The target is a RidA family protein from Bacillaceae.

Target sequence: MKKEILTQNAPQPTGPYSQGLEADGFIFVSGQDGVHPNGELAGDSITEQTIACLKNIEQILKKAGAGLNDIVHMTCHLADLSKDNVYAFNQVYAAYFENVDSKPARITVGSVLMETSVEITAIAYRKKE

Starting nanobody, numbered sequentially along the chain: QVQLQESGGGLVQAGGSLRLSCAASGTTDDIFLMGWYRQAPGKEREFVATIFNYGGIVYADSVKGRFTISRDNAKNTVYLQMNSLKPEDTAVYYCAVDLEEGTEGPYWGQGTQVTVSS

Co-folded model of the target and the binder:
Amino acid sequence: MKKEILTQNAPQPTGPYSQGLEADGFIFVSGQDGVHPNGELAGDSITEQTIACLKNIEQILKKAGAGLNDIVHMTCHLADLSKDNVYAFNQVYAAYFENVDSKPARITVGSVLMETSVEITAIAYRKKE
Amino acid sequence: QVQLQESGGGLVQAGGSLRLSCAASGTTDDIFLMGWYRQAPGKEREFVATIFNYGGIVYADSVKGRFTISRDNAKNTVYLQMNSLKPEDTAVYYCAVDLEEGTEGPYWGQGTQVTVSS
């Protein structure tokens, strides 16, 4: 029914949640922030943190046998929703999804985040054959 | 252990050009991204440009249109062509790489000095 997804190539959960969860072809990736798998901040810039965040999502999807092309929805939280930060975020995002044919549905909002500049959750769908 | 060797820095007059190179060795793992950062005296290190193993590129806004990043995957080498250099580009430039898989953070070079005189 539900299957937990856990990889060492993304940060380990620090609370009462799964890193990722698969059910009936849907894959739910818990919010990933701008840290490396060892929990260290990827850098001070939103550019560095967005790269790390997207890499964490991709690694969790990879553990489930999925990839960027399988993502159907992204919920993107930025600590500071200024024009400069949105621009920097989107430059990384566009480069990261450059080769994805159908980009995910997306929302981008400002949010109070504890220690990082960006946090993203993802929903993927992979047809089982 | 991944080792990074930068080269190509030096002194150049404003409006001039330099080309930086950084070769990565000591790994058989896929290198996910290679990039350049810089640190001017008394300032925080700042992002300059990165290139992903599939060819995607991100530039800092301050260098867009003047700098060009490229990589040679066969040589595990990243390049930074810096044109129309300005005195504010003066900094130590660091190469950084991140592997496709692994729990460690990125690996850093020792840096190469770029000095742009007015």
């Amino acid at each position: 029914m539900k299957k937990e997804i856990l990889t060492q190539n993304a940060p380990q959960p620090t609370g009462p949640y799964s890193q990722g969860l698969e059910a009936d072809g849907f894959i739910f990736v818990s919010g990933q922030d701008g840290v490396h798998p060892n929990g260290e901040l990827a850098g001070d810039s939103i550019t560095e943190q967005t790269i790390a965040c997207l890499k964490n999502i991709e690694q969790i999807l990879k553990k489930a046998g999925a990839g960027l092309n399988d993502i159907v929805h992204m919920t993107c939280h930025l600590a500071d929703l200024s024009k400069d930060n949105v621009y920097a975020f989107n430059q990384v995002y566009a480069a990261y999804f450059e080769n994805v044919d159908s980009k995910p549905a997306r929302i981008t909002v400002g949010s109070v985040l504890m220690e990082t500049s960006v946090e993203i959750t993802a929903i993927a769908y992979r047809k089982k054959e | 252990q991944v080792q990074l060797q930068e080269s190509g820095g030096g002194l150049v007059q404003a409006g001039g050009s330099l080309r930086l190179s950084c070769a990565a060795s000591g790994t058989t793992d896929d290198i996910f991204l290679m990039g350049w950062y810089r640190q001017a005296p008394g300032k925080e290190r700042e992002f300059v440009a990165t290139i992903f193993n599939y060819g995607g590129i991100v530039y800092a806004d301050s260098v867009k249109g003047r700098f060009t990043i490229s990589r040679d995957n066969a040589k595990n080498t990243v390049y930074l062509q810096m044109n129309s250099l300005k005195p504010e580009d003066t900094a130590v430039y660091y190469c950084a790489v991140d592997l496709e898989e692994g729990t460690e953070g990125p690996y850093w070079g020792q840096g190469t000095q770029v000095t742009v005189s007015s």

All structures and changes in binding described here are computed predictions, not measurements.

## Mutant 1

Is the mutant with p.Phe32Val, p.Gly102Asn and p.Thr103Gly expected to be a poorer binder than the starting design?

Result: No, it is predicted to be equivalent. In CDR1, Val32 loses the ring's packing against target Lys55 and Tyr96. In CDR3, Gly103 loosens contact with target Gln8, while Asn102 keeps the backbone hydrogen bond to target Asn9. A new hydrogen bond from binder Glu104 to target Asn38 may compensate. The start remains the working design.

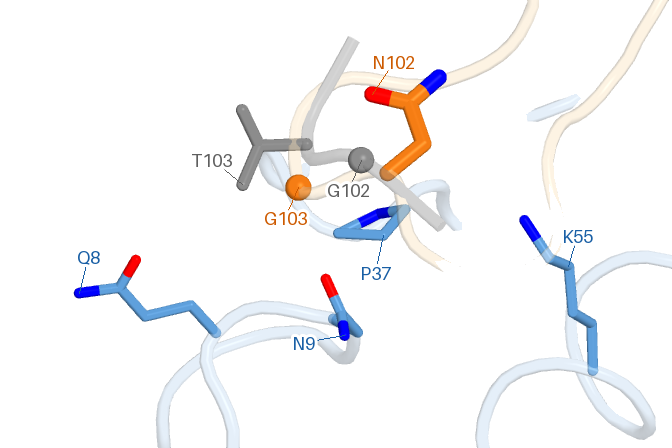
Mutations p.Thr103Gly and p.Gly102Asn, old side chains gray and new orange, with target Gln8, Asn9, Pro37 and Lys55 in blue. The close-ups each come from a single predicted structure, whose polar contacts are dashed; the text goes by what most predictions agree on, which may be fewer bonds.

## Mutant 2

What does p.Gly56Arg do to the predicted strength of the complex?

Result: It greatly weakens the modelled complex and is dropped. Glycine in CDR2 only grazes target Ala95 and Glu98; arginine rests against both and forms a salt bridge with Glu98. However, binder Phe52 and Glu101 lose their packing against target Ile51 and Asn9, so the added bulk may unsettle the fit.

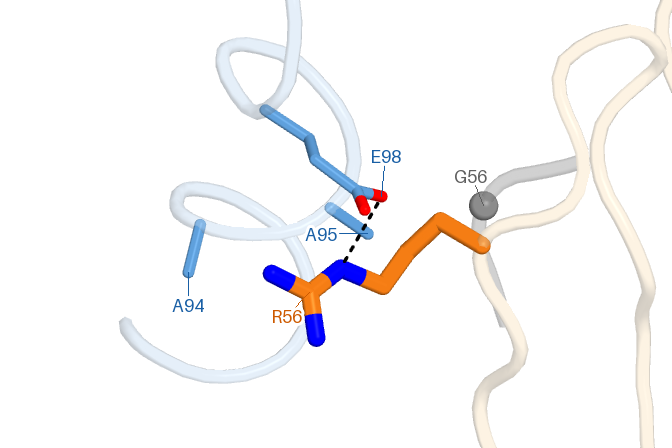
Mutation p.Gly56Arg beside target Ala94, Ala95 and Glu98.

## Mutant 3

Gain, loss or no change from p.Val58Tyr?

Result: A large predicted loss, so Val58 stays. This CDR2 valine makes a hydrophobic contact with target Val92, whereas the mutant cannot be placed reliably on the target. The ring may be too large for the space.

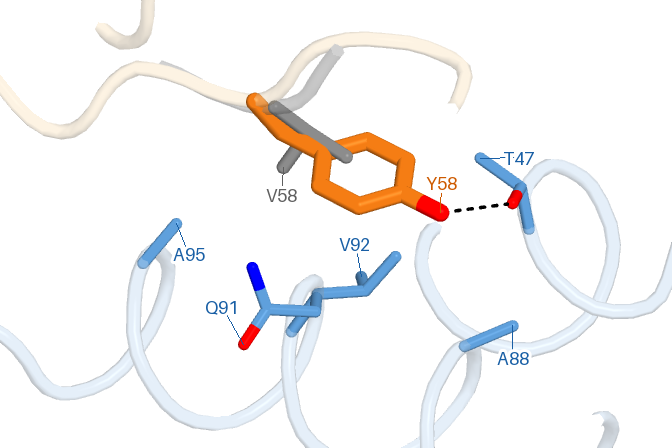
Mutation p.Val58Tyr near target Thr47, Gln91, Val92 and Ala95.

## Mutant 4

Is p.Glu100Asn predicted to raise or lower affinity?

Result: Predicted affinity falls sharply, so Glu100 stays. This CDR3 residue has a backbone hydrogen bond to target Gln59, and the mutant has no dependable binding arrangement. Asparagine offers the same backbone, so that contact does not explain the loss.

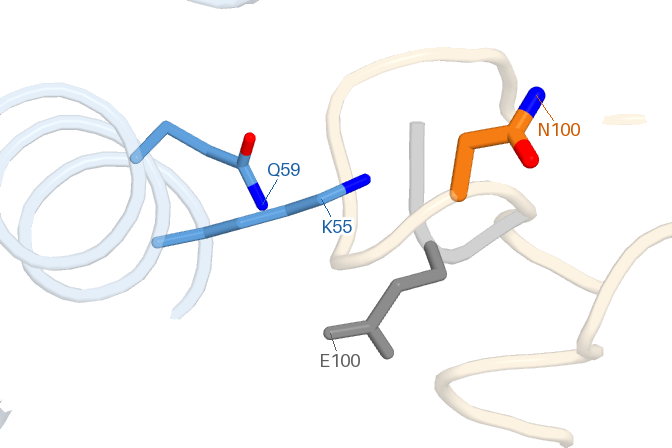
Mutation p.Glu100Asn, laid onto the working design's pose, with target Lys55 and Gln59.

## Mutant 5

Are p.Ile57Lys and p.Gly102Gln expected to make a poorer binder than the working design?

Result: No, a better one is predicted, and both mutations are carried forward. Binder residue 57 only brushes target Ala95, before and after. Gln102 gives up the backbone hydrogen bond to target Asn9, but neighboring Thr103 gains a backbone-to-backbone bond with target Asn38. Binder Glu100 also gains a salt bridge with target Lys62. These links may outweigh some lost packing, though neither mutation can be credited alone.

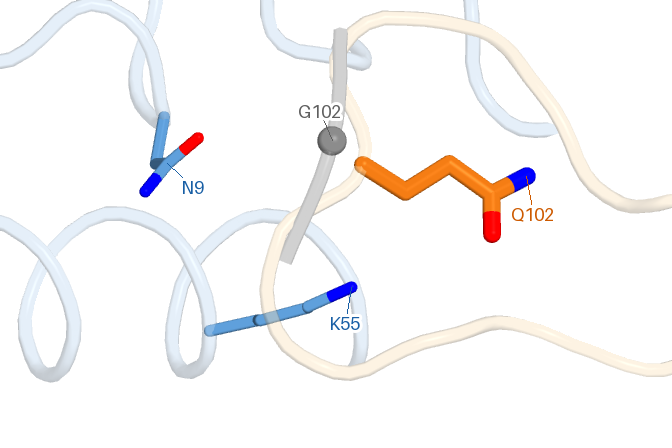
Mutation p.Gly102Gln with target Asn9 and Lys55.

## Mutant 6

How does p.Tyr54Trp affect the computed strength of the complex?

Result: It strengthens the modelled complex and joins the working design. The CDR2 tyrosine hydrogen-bonds to the backbone of target Ala95 and Tyr96. Tryptophan keeps the Ala95 bond and lies against target Tyr96 and Glu98, suggesting that a broader ring with a hydrogen-bond donor suits this helix end.

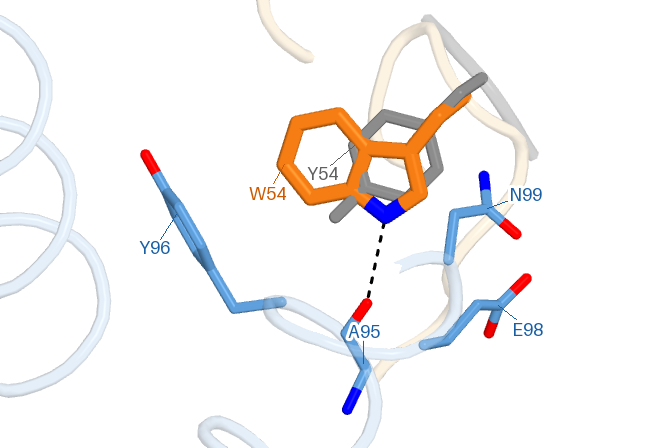
Mutation p.Tyr54Trp with target Ala95, Tyr96, Glu98 and Asn99.

## Mutant 7

Gain, loss or no change from p.Leu99Asp with p.Gln102Val?

Result: A predicted loss, and neither is kept. Asp99 retains the backbone bond to target Lys55, which Val102 only skims. Between them, binder Glu101 loses its packing against target Asn9 and its salt bridge to target Lys62. That may be the cost, even though binder Glu100 now pairs with Lys62.

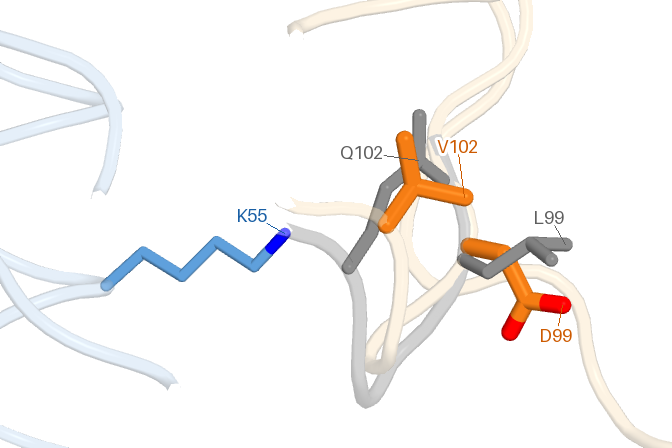
Mutations p.Gln102Val and p.Leu99Asp near target Lys55.

## Mutant 8

Are p.Phe32Ile and p.Gly105Asn expected to raise or lower affinity?

Result: They are predicted to lower it, so the working design stands. Ile32 still meets target Lys55 but lacks phenylalanine's aromatic contact with target Tyr96. In CDR3, Asn105 adds hydrogen bonds to target Asn38 and Glu40, which apparently do not compensate.

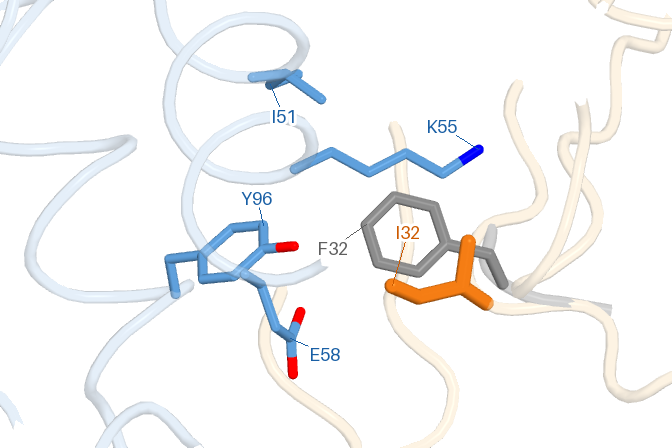
Mutation p.Phe32Ile among target Ile51, Lys55, Glu58 and Tyr96.

## Mutant 9

Is p.Gly105Asn alone expected to make a poorer binder?

Result: No, predicted binding is equivalent, and Gly105 stays. Like glycine, asparagine grazes target His36, and here it only brushes target Asn38 and Glu40. This points to p.Phe32Ile as the liability in mutant 8, though tentatively, since mutant 1 tolerates Val32 alongside other changes.

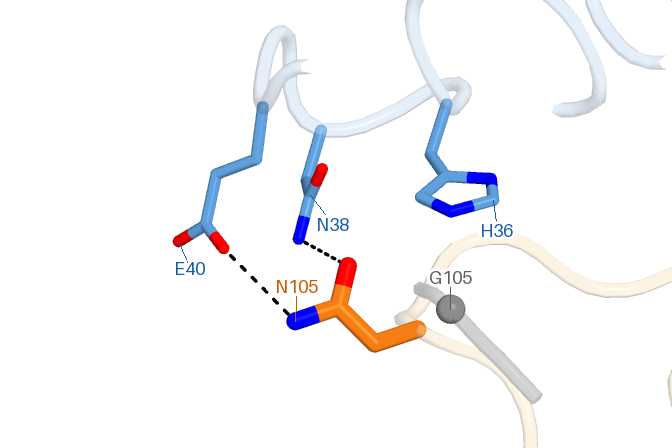
Mutation p.Gly105Asn with target His36, Asn38 and Glu40.

## Mutant 10

What do p.Lys57Ser, p.Glu101Thr and p.Gly105Tyr do to the complex?

Result: They are predicted to weaken it and are discarded. Binder residue 57 remains peripheral, and Tyr105 gains packing and a hydrogen bond with target Glu40. Short, neutral Thr101 loses the salt bridge to target Lys62 and most contact with target Asn9. That echoes mutant 7, although this mutation is not tested alone.

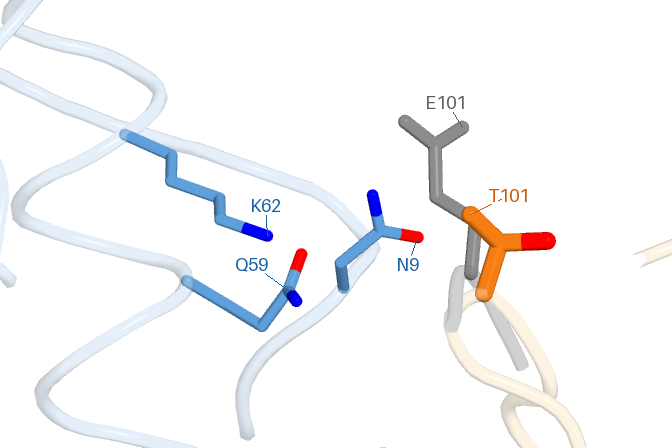
Mutation p.Glu101Thr near target Asn9, Gln59 and Lys62.

## Mutant 11

Gain, loss or no change from p.Leu99Lys, p.Thr103Ile and p.Glu104Ser?

Result: No notable predicted change, so none is adopted. Binder residues 99 and 103 keep their backbone bonds, and residue 104 stays marginal. Ile103 extends its packing from target Pro37 to Gln8 and Asn38, perhaps offset by the lost salt bridge between binder Asp98 and target Lys55.

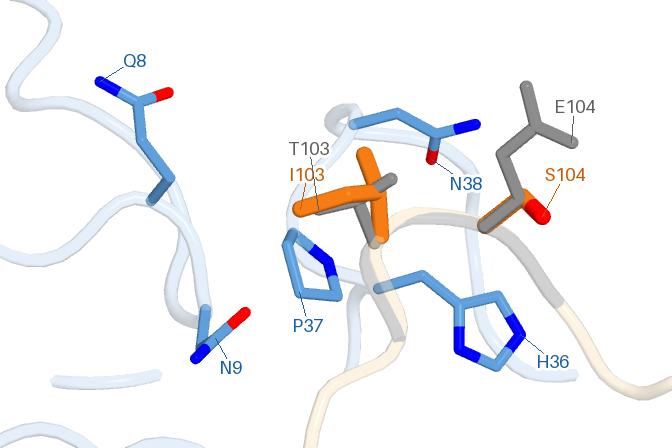
Mutations p.Thr103Ile and p.Glu104Ser with target Gln8, His36, Pro37 and Asn38.

## Mutant 12

Is the p.Glu104Ala mutant predicted to gain or lose affinity?

Result: Likely neither; affinity is expected to hold, and Glu104 stays. Both side chains make only glancing contact with target His36 and Asn38, so the charge seems to contribute little.

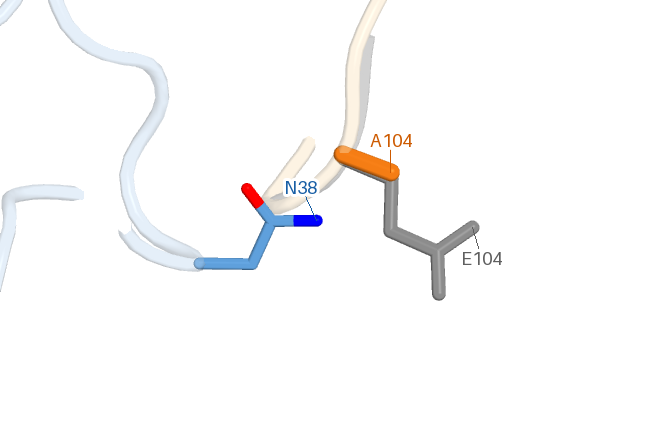
Mutation p.Glu104Ala beside target Asn38.

## Mutant 13

Is the mutant with p.Val58Ile and p.Pro106Ser predicted to be a poorer binder?

Result: No, it is computed to be equivalent, and it is not adopted. Ile58 reaches target Ile51 and Ala95 as well as Val92, and Ser106 turns a faint contact with target His36 into a hydrogen bond. Losses elsewhere, including the links from binder Asp98 and Glu100 to target Lys55, may cancel these gains.

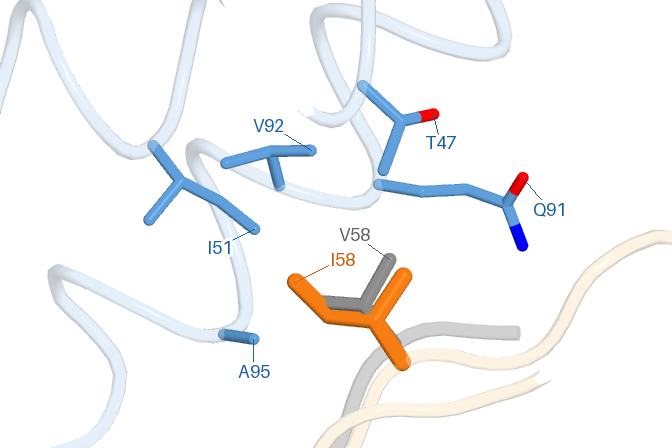
Mutation p.Val58Ile among target Thr47, Ile51, Val92 and Ala95.

## Mutant 14

What does p.Thr103Leu do to the strength of the modelled complex?

Result: Nothing notable is predicted, and the working design is unchanged. Leucine, like threonine, rests on target Pro37 and pairs its backbone with that of target Asn38, an interaction that needs no side-chain hydroxyl.

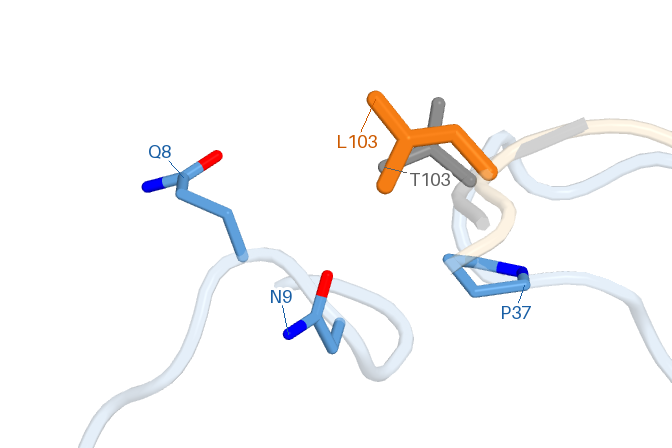
Mutation p.Thr103Leu with target Gln8, Asn9 and Pro37.

## Mutant 15

Gain, loss or no change from p.Phe52Trp, p.Gly55Tyr and p.Thr103Ile?

Result: No appreciable change in predicted binding, so the set is left behind. Trp52 covers more of the target's hydrophobic patch, including Val92, and Ile103 adds packing against target Asn38. Binder Tyr55 finds no lasting partner. The extra surface may be balanced by lost polar links, including binder Asp98 to target Lys55.

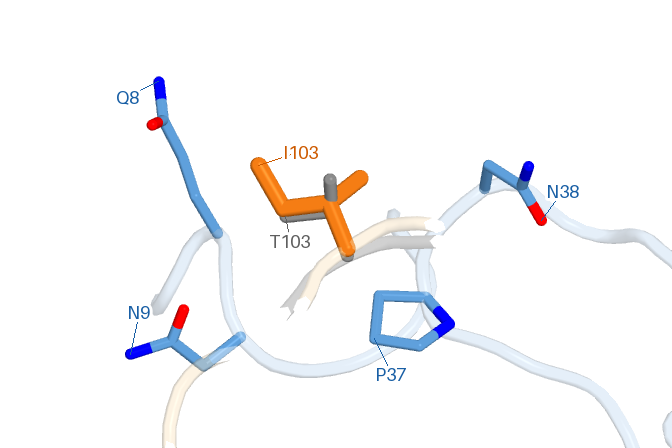
Mutation p.Thr103Ile near target Gln8, Asn9, Pro37 and Asn38.

## Mutant 16

Are p.Val58His, p.Glu100Leu and p.Gly105Tyr expected to raise or lower affinity?

Result: They are predicted to lower it greatly, and all are rejected. The modelled complex is too uncertain to show what becomes of the contacts with target Val92, Lys55 and Gln59. Mutants 3 and 4 make binder positions 58 and 100 the main suspects.

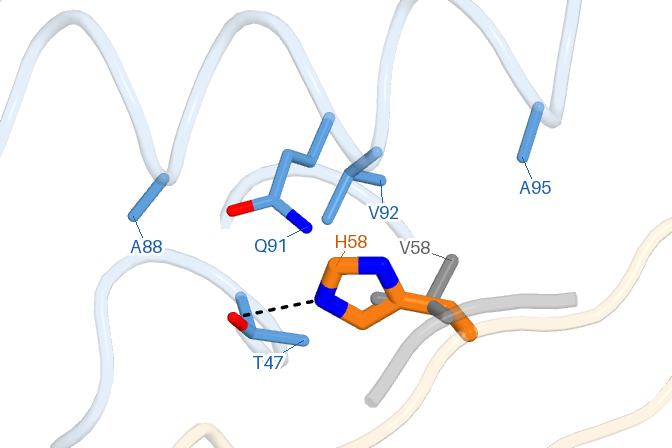
Mutation p.Val58His near target Thr47, Gln91, Val92 and Ala95.

## Mutant 17

Are p.Leu33Phe, p.Gln102Ser and p.Thr103Ile expected to make a poorer binder?

Result: No, a better one is predicted, and it becomes the working design. In CDR1, Phe33 settles against target Ile51, which leucine scarcely reaches. Ser102 replaces glutamine's loose contacts with a hydrogen bond to target Lys55, and Ile103 adds packing against target Asn38. Ile103 also appears in neutral mutants 11 and 15, hinting that the other mutations matter, but none is isolated.

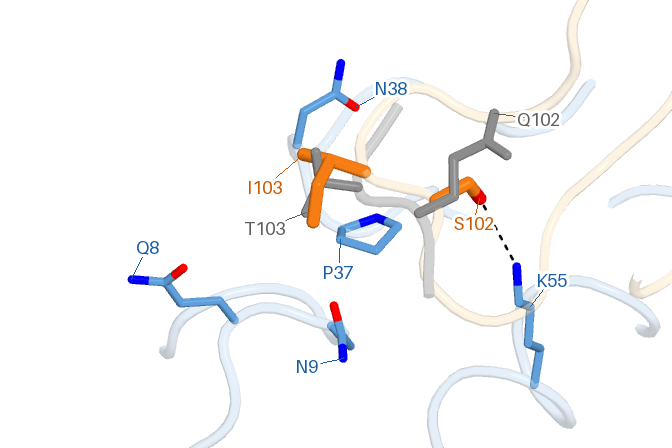
Mutations p.Thr103Ile and p.Gln102Ser with target Asn9, Pro37, Asn38 and Lys55.

## Mutant 18

What do p.Ile103Met and p.Gly105Asp do to the complex?

Result: They are predicted to weaken it greatly and are dropped. Met103 keeps the backbone bond to target Asn38 but loses packing there, and binder Ser102 loses its bond to target Lys55. Asp105 gains hydrogen bonding to target His36 but brings a negative charge close to target Glu40. Repulsion is plausible, since uncharged Asn105 is tolerated in mutant 9, but methionine may contribute.

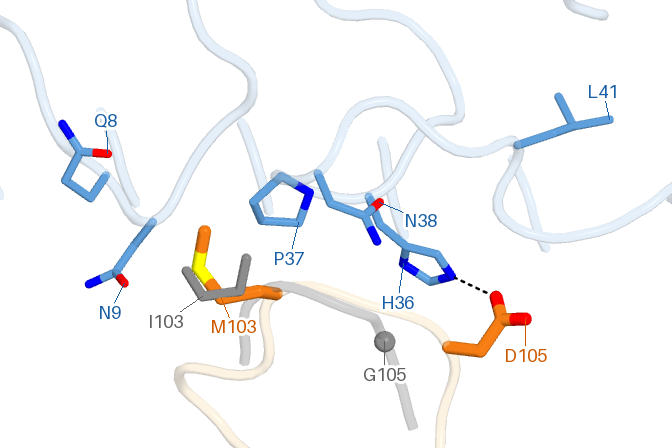
Mutations p.Ile103Met and p.Gly105Asp with target His36, Pro37, Asn38 and Leu41.

## What the predictions favor

The best design carries p.Leu33Phe, p.Tyr54Trp, p.Ile57Lys, p.Gly102Ser and p.Thr103Ile. It is predicted to bind far better than the start, with a confidently modelled interface.

Final sequence: QVQLQESGGGLVQAGGSLRLSCAASGTTDDIFFMGWYRQAPGKEREFVATIFNWGGKVYADSVKGRFTISRDNAKNTVYLQMNSLKPEDTAVYYCAVDLEESIEGPYWGQGTQVTVSS

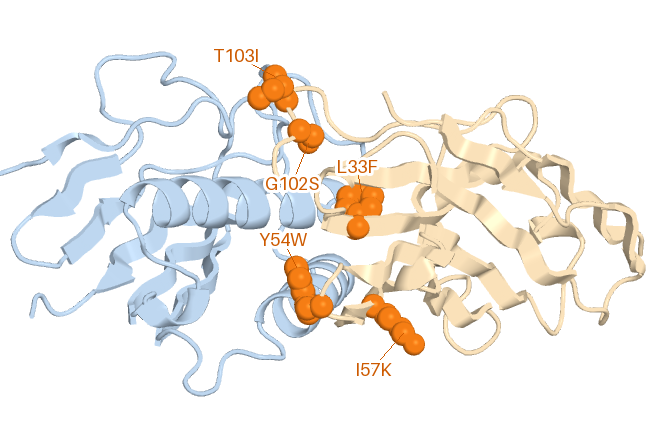
The whole final complex, target pale blue and binder pale orange, with side chains that differ from the start as orange spheres.

Against the target's helical patch of Ile51, Val92, Ala95 and Tyr96, the predictions favor aromatic side chains at binder positions 32, 33, 52 and 54, and a compact aliphatic one at 58. Trp54 is the only improvement shown by a single mutation. Framework residues Tyr37, Phe47 and Lys64 extend the interface to target Thr47, Glu48 and Tyr87.

In CDR3, the predictions favor acidic Asp98 and Glu101 opposite target Lys55 and Lys62, with Glu100 retained. Target Lys55 also takes backbone hydrogen bonds with binder residues 99 and 100 and a hydrogen bond with small, polar Ser102. Binder position 103 pairs its backbone with target Asn38 and accepts threonine, leucine or isoleucine, while 104 tolerates alanine.

The predictions argue against arginine at binder position 56, rings at 58 and replacing Glu100. Less certainly, they disfavor isoleucine at 32, disturbing Glu101 and placing an acid at 105. A new local contact is not enough by itself, so judge each mutation by what happens across the whole interface.